# Redesigning a minibinder for a Cohaesibacter phasin

The target is a phasin protein from Cohaesibacter.

Target sequence: MSSASGFFEIPEEFRTLTERGIEHSFQAYESFRDAASDTAERFEKPARAINSALVDANKKAFSAADEGMKASFELATDLARATSVQEAMMLQTKYMQSQMMRFGEVASAMAEMATRMSVGATPQNKSE

Starting minibinder: LSEAFKSLVDFFSSILDEFDDEESEYAKRILKWIELNGSPDVSTLFGMKFLFEFIIFKLIKKKIKKN

Here is the predicted structure of the unmutated complex.
């Protein structure tokens, strides 16, 4: 057992526990996510009758949050196995790149919502 | 549902307890707020995502500091 003299030597007990905990936590997250999805589905039809643009935007935001969280769990798993600073920095960079792509998709969805909500009959909005 | 949410909160708490700095104390306060006020909606999902990202960055900093 090394006691902090190793550069990237993490105690095997700690690394194994972290990976197992991440997997368990992901399963708990999926249960939580499924409950949120079921709730959204139960109210979708009446909510859409009131404001379909808002419903569509909320569904896209929900999907983005879910995908972002899955990416965070994957990053945590990969970092638990990383053996060098260079590897950890590479993993973080890939994660940031994927989040930037996801942010772009959400921004486009928000612009579409704003267009549909602004006046209904007028397609003109700021996002041109 | 409540038990799955509680299990996730307990996981975050156990990891944050490994750190004893001021940044981690703020994260614990955020986690407490989510535990008390969270519900299965989009806002809570974004809050959990932020908190998990914070934990990941703390783990990265810990690996770098051991260099």
């Amino acid at each position: 057992m090394s006691s902090a003299s190793g550069f990237f030597e993490i105690p095997e007990e700690f690394r194994t526990l972290t990976e197992r905990g991440i997997e368990h936590s992901f399963q708990a997250y999926e249960s939580f996510r499924d409950a949120a999805s079921d709730t959204a589905e139960r109210f979708e039809k009446p909510a859409r009758a009131i404001n379909s643009a808002l419903v569509d935007a909320n569904k896209k935001a929900f999907s983005a949050a879910d995908e972002g969280m899955k990416a965070s769990f994957e990053l945590a798993t990969d970092l638990a196995r990383a053996t060098s600073v260079q590897e950890a920095m590479m993993l973080q960079t890939k994660y940031m790149q994927s989040q930037m792509m996801r942010f772009g998709e959400v921004a486009s969805a928000m612009a579409e919502m704003a267009t549909r909500m602004s006046v209904g009959a007028t397609p003109q909005n700021k996002s041109e | 549902l409540s038990e799955a949410f509680k299990s996730l909160v307990d996981f975050f708490s156990s990891i944050l307890d490994e750190f004893d700095d001021e940044e981690s104390e703020y994260a614990k306060r955020i986690l407490k707020w989510i535990e008390l006020n969270g519900s299965p909606d989009v806002s809570t999902l974004f809050g959990m995502k932020f908190l998990f990202e914070f934990i990941i960055f703390k783990l990265i900093k810990k690996k770098i500091k051991k260099n």

Every structure and outcome here is a computer prediction, unconfirmed by experiment.

## K49L, E53F, I56V and N67K

In the binder's third helix, K49L and E53F replace charges with hydrophobic side chains and I56V trims an isoleucine, while N67K puts a lysine at the tail. The starting design has no reliable placement on the target, so the old residues' contacts are unknown. Does a greasier helix help?

Result: This mutant is expected to be a weaker binder than the start. It cannot be placed reliably either, so no contact explains the loss.

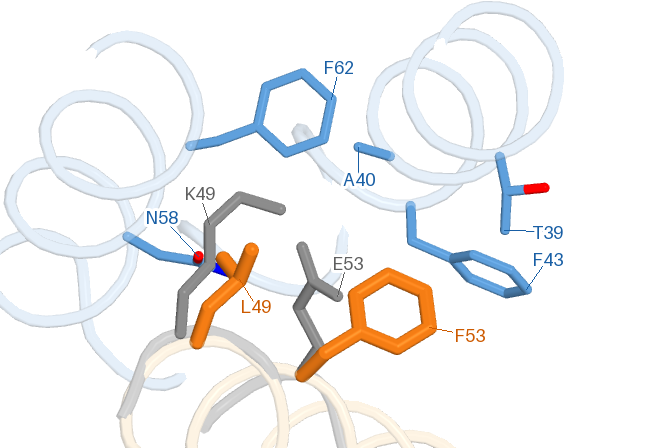
K49L and E53F, with the old binder laid onto the new pose, showing old side chains in gray, new ones in orange and target residues T39, A40, F43, N58 and F62 in blue. Each close-up shows one of several predicted models, with close polar atoms joined by dashes; the text goes by what most predictions agree on, which may be fewer bonds.

## F11T, P40I, M48Y and N67V

F11T removes a ring from the binder's first helix, M48Y adds one to the third, and P40I and N67V put branched hydrophobic residues in loops. How does this mix fare?

Result: Predicted binding weakens, and the start is kept. With the pose still uncertain, none of the four changes can be singled out.

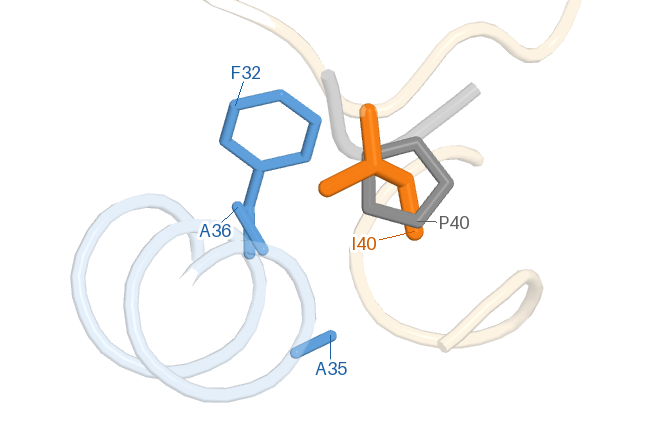
P40I beside target residues F32, A35 and A36.

## V42Y and I64V

What happens when the binder's third helix gains a large aromatic near its beginning, V42Y, and loses a methyl group near its end, I64V?

Result: The pair is expected to make a weaker binder and is dropped. There is no dependable picture of the complex to say why.

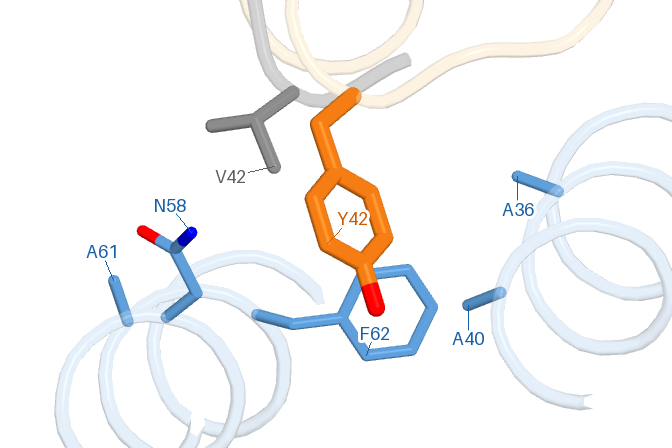
V42Y with target residues A36, A40, N58, A61 and F62.

## S2H

S2H swaps a small polar side chain for an imidazole ring just ahead of the binder's first helix. Does that matter?

Result: Expected binding is about the same, and the pose stays unresolved. The start remains the best design so far.

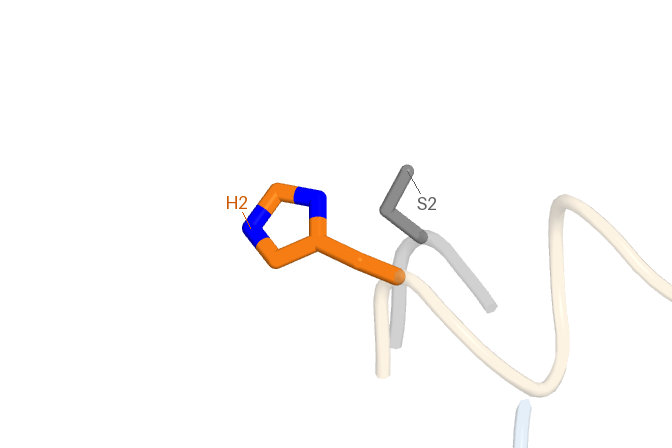
S2H, with no target residue close enough to be drawn.

## L1I, L8K, P40E and E53Y

L8K and P40E add charges to the binder's first helix and a loop, E53Y removes one from the third helix, and L1I reshapes the first residue. What comes of moving the charges around?

Result: A weaker binder is predicted, and the changes are discarded. Burying the new charges could be costly, but without a trustworthy pose that is a guess.

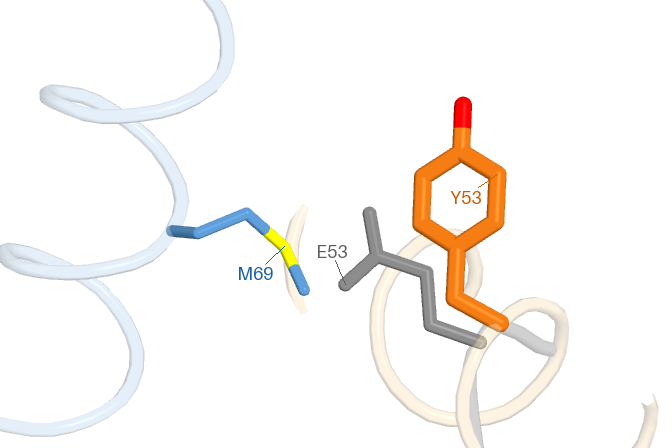
E53Y and target residue M69, with the old binder laid onto the new pose.

## A4F and T44Y

A4F and T44Y turn small residues in the binder's first and third helices into aromatics. Is the added bulk useful?

Result: The mutant is expected to bind more weakly than the start, which stays in place. Its position on the target is too uncertain to reveal a cause.

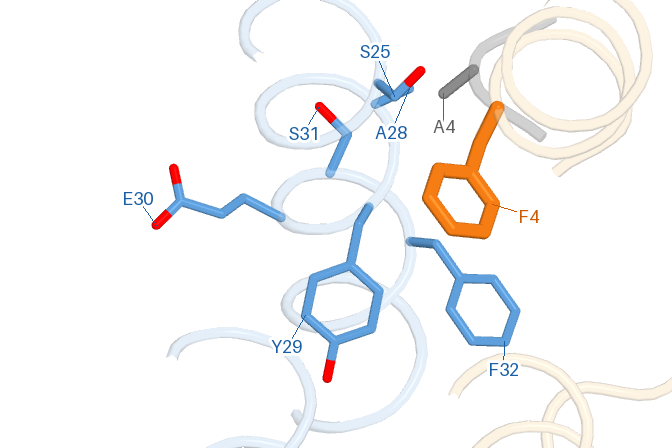
A4F near target residues S25, A28, Y29, S31 and F32.

## L1Q, L8F, F11A and F46L

L8F and F11A shift a phenylalanine by about one turn along the binder's first helix. L1Q makes the first residue polar, and F46L takes a ring off the third helix. Does the rearrangement suit the target?

Result: Binding is predicted to be weaker, so nothing is carried forward. Again there are no reliable contacts to interpret.

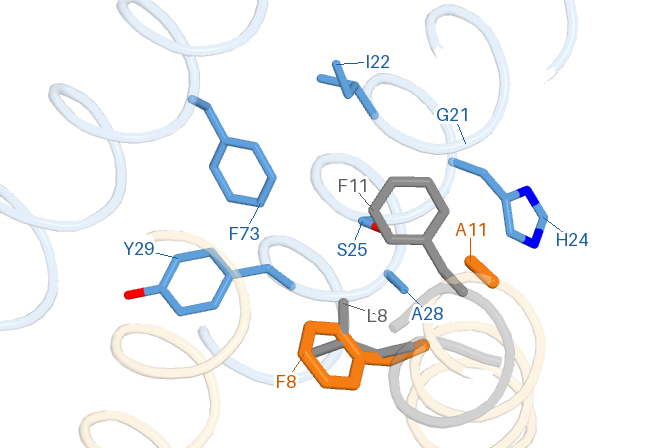
L8F and F11A among target residues G21, I22, S25, A28, Y29 and F73.

## F46Y

F46Y adds a single hydroxyl to a ring in the binder's third helix, allowing the side chain to form hydrogen bonds. What does it do for the starting design?

Result: Predicted binding is essentially unchanged, and the binder still has no settled position. The change is not kept.

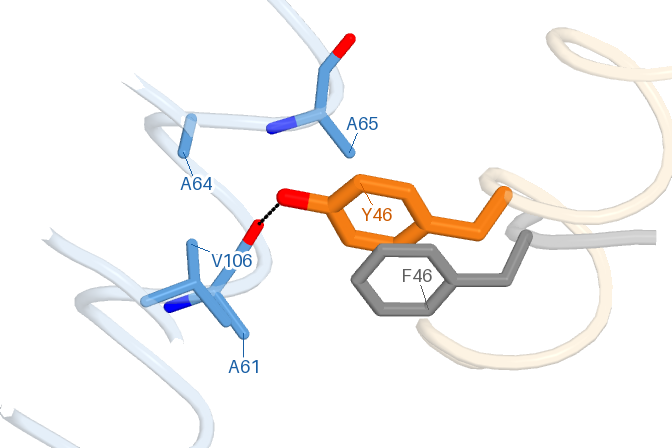
F46Y with target residues A61, A64, A65 and V106.

## F11L and I64V

F11L in the binder's first helix and I64V in its third both shrink a side chain while keeping it hydrophobic. How does the trimmed version compare?

Result: It is expected to be a weaker binder and is set aside. Lost hydrophobic surface may be responsible, though no firm pose supports that idea.

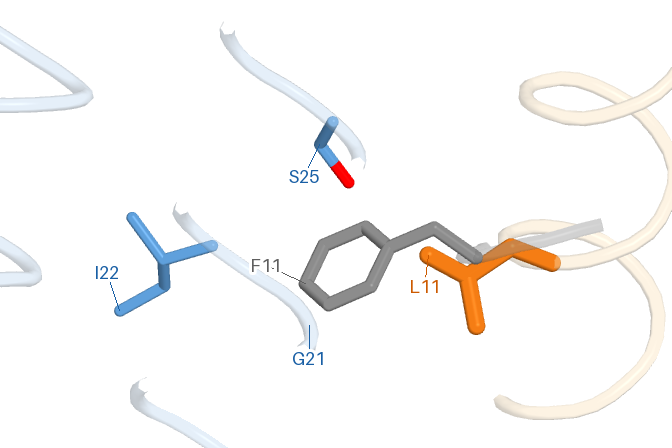
F11L beside target residues G21, I22 and S25.

## L8M and V42I

L8M brings a more flexible side chain to the binder's first helix, and V42I adds a carbon in the third. Do these conservative changes register?

Result: Expected binding stays roughly level, with the placement still in doubt. The start is still the best design so far.

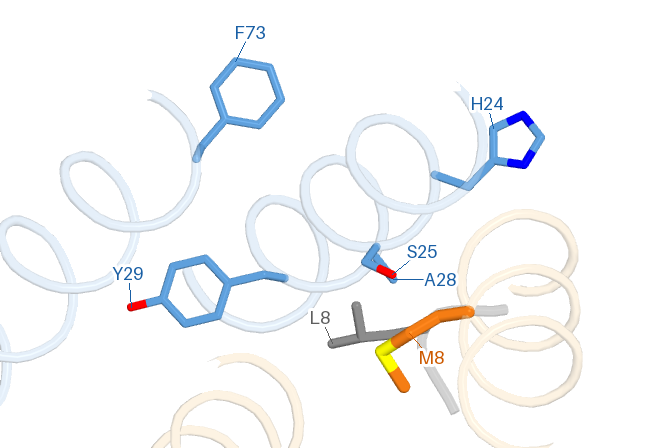
L8M with target residues H24, S25, A28, Y29 and F73.

## A4G, I15A, I56N and I60L

A4G and I15A cut back two residues in the binder's first helix. In the third, I56N introduces a polar amide and I60L moves a side chain's branch point. What do they do together?

Result: This mutant is expected to be a stronger binder, and it becomes the best design so far.

The binder now has a credible pose. Its N56 forms a hydrogen bond with the backbone of target S72 and rests against L75, A76 and L79, while its L60 nestles against target A88, M89 and Q92. Binder A15 meets target L17, and binder G4 only grazes target A28 and S31.

The amide offers a directional bond that isoleucine cannot make, which may help fix the third helix in place, and the smaller residues may let the first helix approach. All four arrived together, so none can take the credit alone.

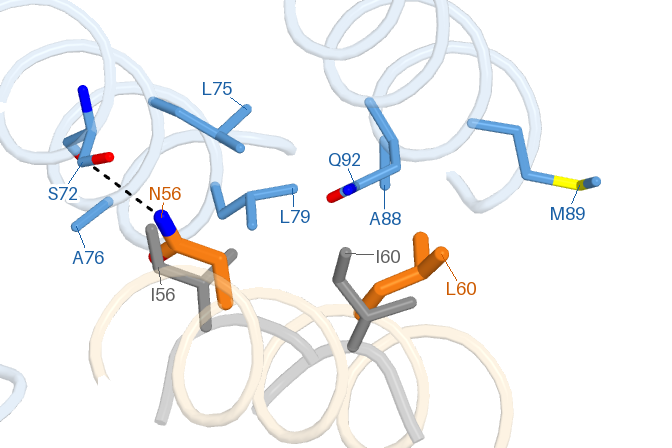
I56N and I60L against target residues S72, L75, A76, L79, A88, M89 and Q92.

## P40I, F52D, L59F and L60W

In the best design so far, loop residue P40 lies against target F32 and A36. Along the binder's third helix, F52 contacts target M69, S72, F73 and A76, L59 meets target L17, and L60 meets target A88, M89 and Q92. What follows when P40I removes the proline, F52D adds a charge, and L59F and L60W add rings?

Result: A far weaker binder is predicted, and all four changes are dropped.

The binder can no longer be placed with confidence. A plausible cause is that aspartate puts a charge into a mostly hydrophobic patch, though crowding by the new rings or a looser loop could also contribute.

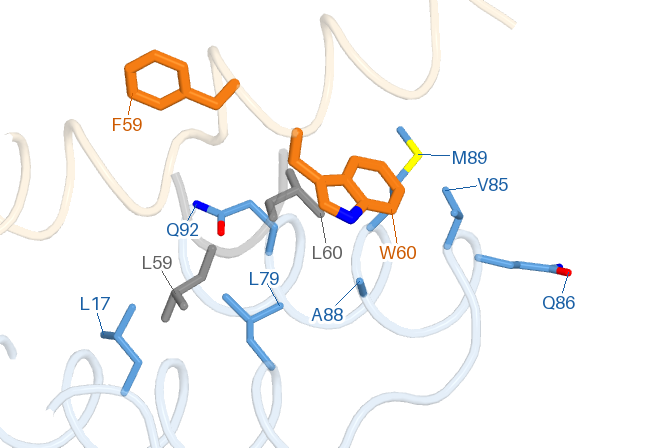
L60W and L59F, with the mutant laid onto the earlier design's pose, near target residues L17, L79, V85, A88, M89 and Q92.

## F46Y, with G4, A15, N56 and L60 in place

In the best design so far, binder F46 leans on target A65. What does the hydroxyl of F46Y do in this setting?

Result: The mutant is expected to bind more strongly, and Y46 is carried forward.

The tyrosine keeps the contact with target A65, adds one with A61 and forms a hydrogen bond to the A61 backbone. Alanine's small side chain probably leaves that backbone within reach. The gain comes even though binder F11 loses target I22 and binder F19 loses target L17. The same change made little difference in the starting design, which suggests that the hydroxyl helps only once the rest of the binder holds it in position.

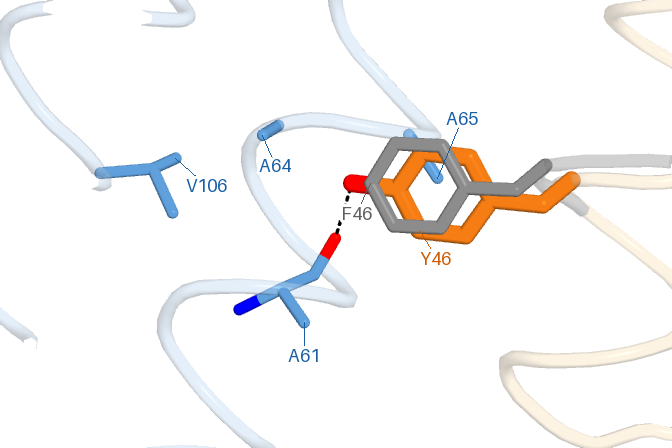
F46Y alongside target residues A61, A64, A65 and V106.

## M48F and K63I

In the binder's third helix, M48 sits against target F32 and M69, and K63 makes hydrogen bonds to the backbone of target L79 and A82. M48F substitutes a rigid ring, and K63I a shorter, uncharged side chain. How does the trade work out?

Result: A far stronger binder is expected, making this the best design so far.

F48 keeps the methionine's two partners. I63 gives up the hydrogen bonds and just brushes target I10, P11, L79, V85 and A88. Elsewhere, binder F19 picks up target F14, and binder A15 parts from target L17.

The ring may fit more snugly beside target F32, and isoleucine may suit its hydrophobic neighbors better than a charge does. The contacts alone do not explain so large a gain, and neither change is tested separately.

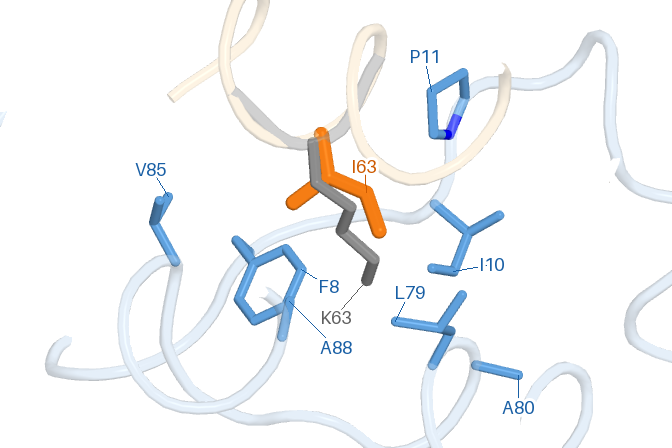
K63I among target residues F8, I10, P11, L79, V85 and A88.

## Y46R

Binder Y46 now lies against target A61 and A65 and forms hydrogen bonds to the backbone of both. Y46R offers another hydrogen bond donor, this one flexible and charged. Can it fill the same role?

Result: Predicted binding is much weaker, so tyrosine stays.

The arginine makes only glancing contact with target A65, V106 and M110, and both backbone bonds are gone. Taken with the phenylalanine comparison, this suggests that the nonpolar patch prefers a neutral ring, ideally one with a hydroxyl that reaches the backbone.

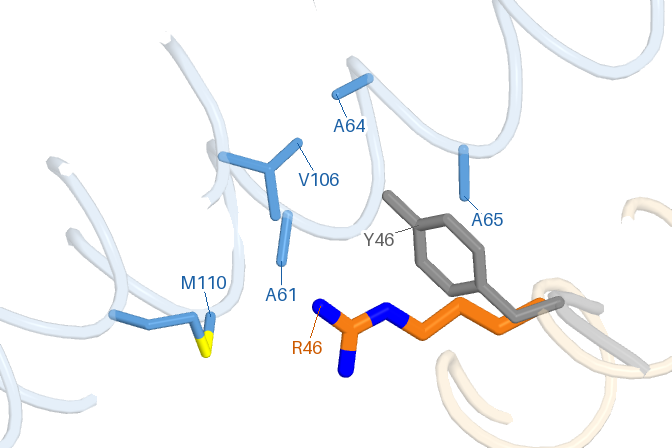
Y46R with target residues A61, A64, A65, V106 and M110.

## L45F

L45, in the binder's third helix, is surrounded by target Y29, F32, F62 and A65. What happens when L45F adds another ring to this aromatic cluster?

Result: The mutant is expected to be a far weaker binder, and leucine is retained.

F45 keeps those neighbors and also reaches target R33 and A36, while binder I63 settles against target L79. However, binder Y46 loses its packing against target A61 and its bond to the A65 backbone, and binder P40 loses target A35. The larger ring seems to gain its contacts by nudging neighbors out of theirs.

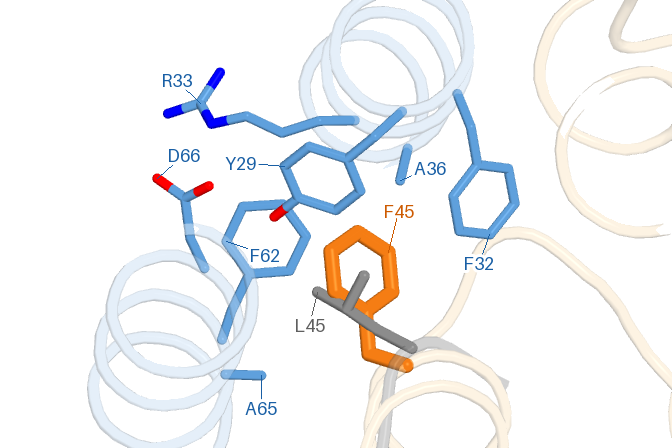
L45F among target residues Y29, F32, R33, A36, F62 and A65.

## E18M, S39Q, Y46F and I63A

E18, in the binder's first helix, lies against target E13, F14 and T16, with hydrogen bonds to the backbone of F14, R15 and T16 and to the T16 side chain. Binder loop residue S39 skims target F32, Y46 bonds to target A61 and A65, and I63 lightly touches the patch around target L79. What is the effect of E18M, S39Q, Y46F and I63A together?

Result: Binding is expected to be far weaker, and the changes are not kept.

M18 touches target F14 and L17 but makes none of the glutamate's hydrogen bonds, and F46 retains only its packing against target A65. Q39 still skims target F32, and A63 meets target F8. Target Q99 switches its hydrogen bond from binder K49 to E53, and binder V42 loses target A61.

The missing bonds at positions 18 and 46 are a likely cause, though only the difference at 46 has been tested alone.

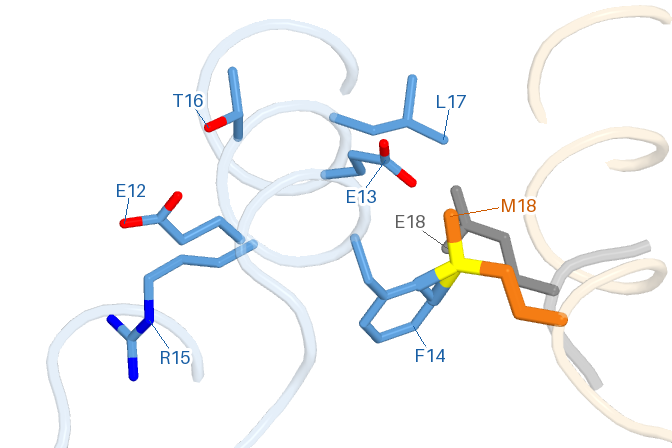
E18M beside target residues E13, F14, R15, T16 and L17.

## The final design: A4G, I15A, F46Y, M48F, I56N, I60L and K63I

The best design overall is the one completed by M48F and K63I. It has a confidently modelled interface and is expected to be a far stronger binder than the start.

Final sequence: LSEGFKSLVDFFSSALDEFDDEESEYAKRILKWIELNGSPDVSTLYGFKFLFEFINFKLLKKIIKKN

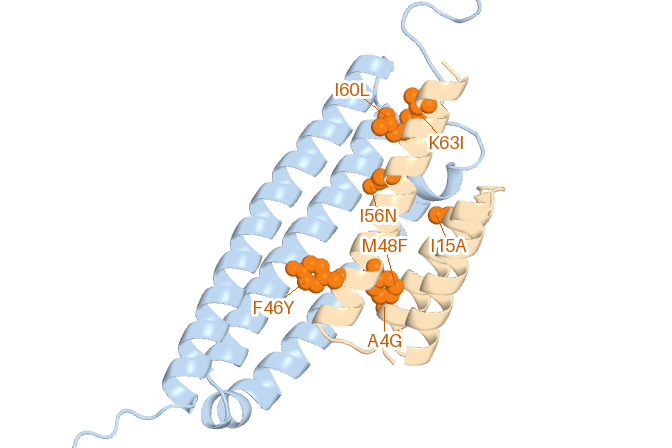
The whole final complex, with the target in pale blue, the binder in pale orange and side chains that differ from the start as orange spheres.

## What this target wants from a binder

The predictions favor a long, mostly hydrophobic helical face, supplied here by the binder's third helix. Leucine at 45 fits among target Y29, F32 and F62, phenylalanine at 48 meets target F32 and M69, and phenylalanine at 52 covers target S72, F73 and A76. Leucines at 59 and 60 extend the face to target L79 and M89. From the first helix, binder F5, L8 and F11 add contacts with target F32, Y29 and L17, respectively.

They also favor polar groups that reach the target's backbone: glutamate at 18 for target F14 to T16, tyrosine at 46 for target A61 and A65, and asparagine at 56 for target S72. Tyrosine has the most direct support. Binder K49 and E53 add hydrogen bonds to target Q99 and Y95. Small residues at 4 and 15 and isoleucine at 63 belong to favored combinations, though their separate worth is unknown.

The clearest things to avoid are arginine at 46 and phenylalanine at 45, each predicted to weaken binding greatly on its own. Combined changes also argue, less directly, against a charge at 52, large rings at 59 and 60, and the loss of glutamate at 18.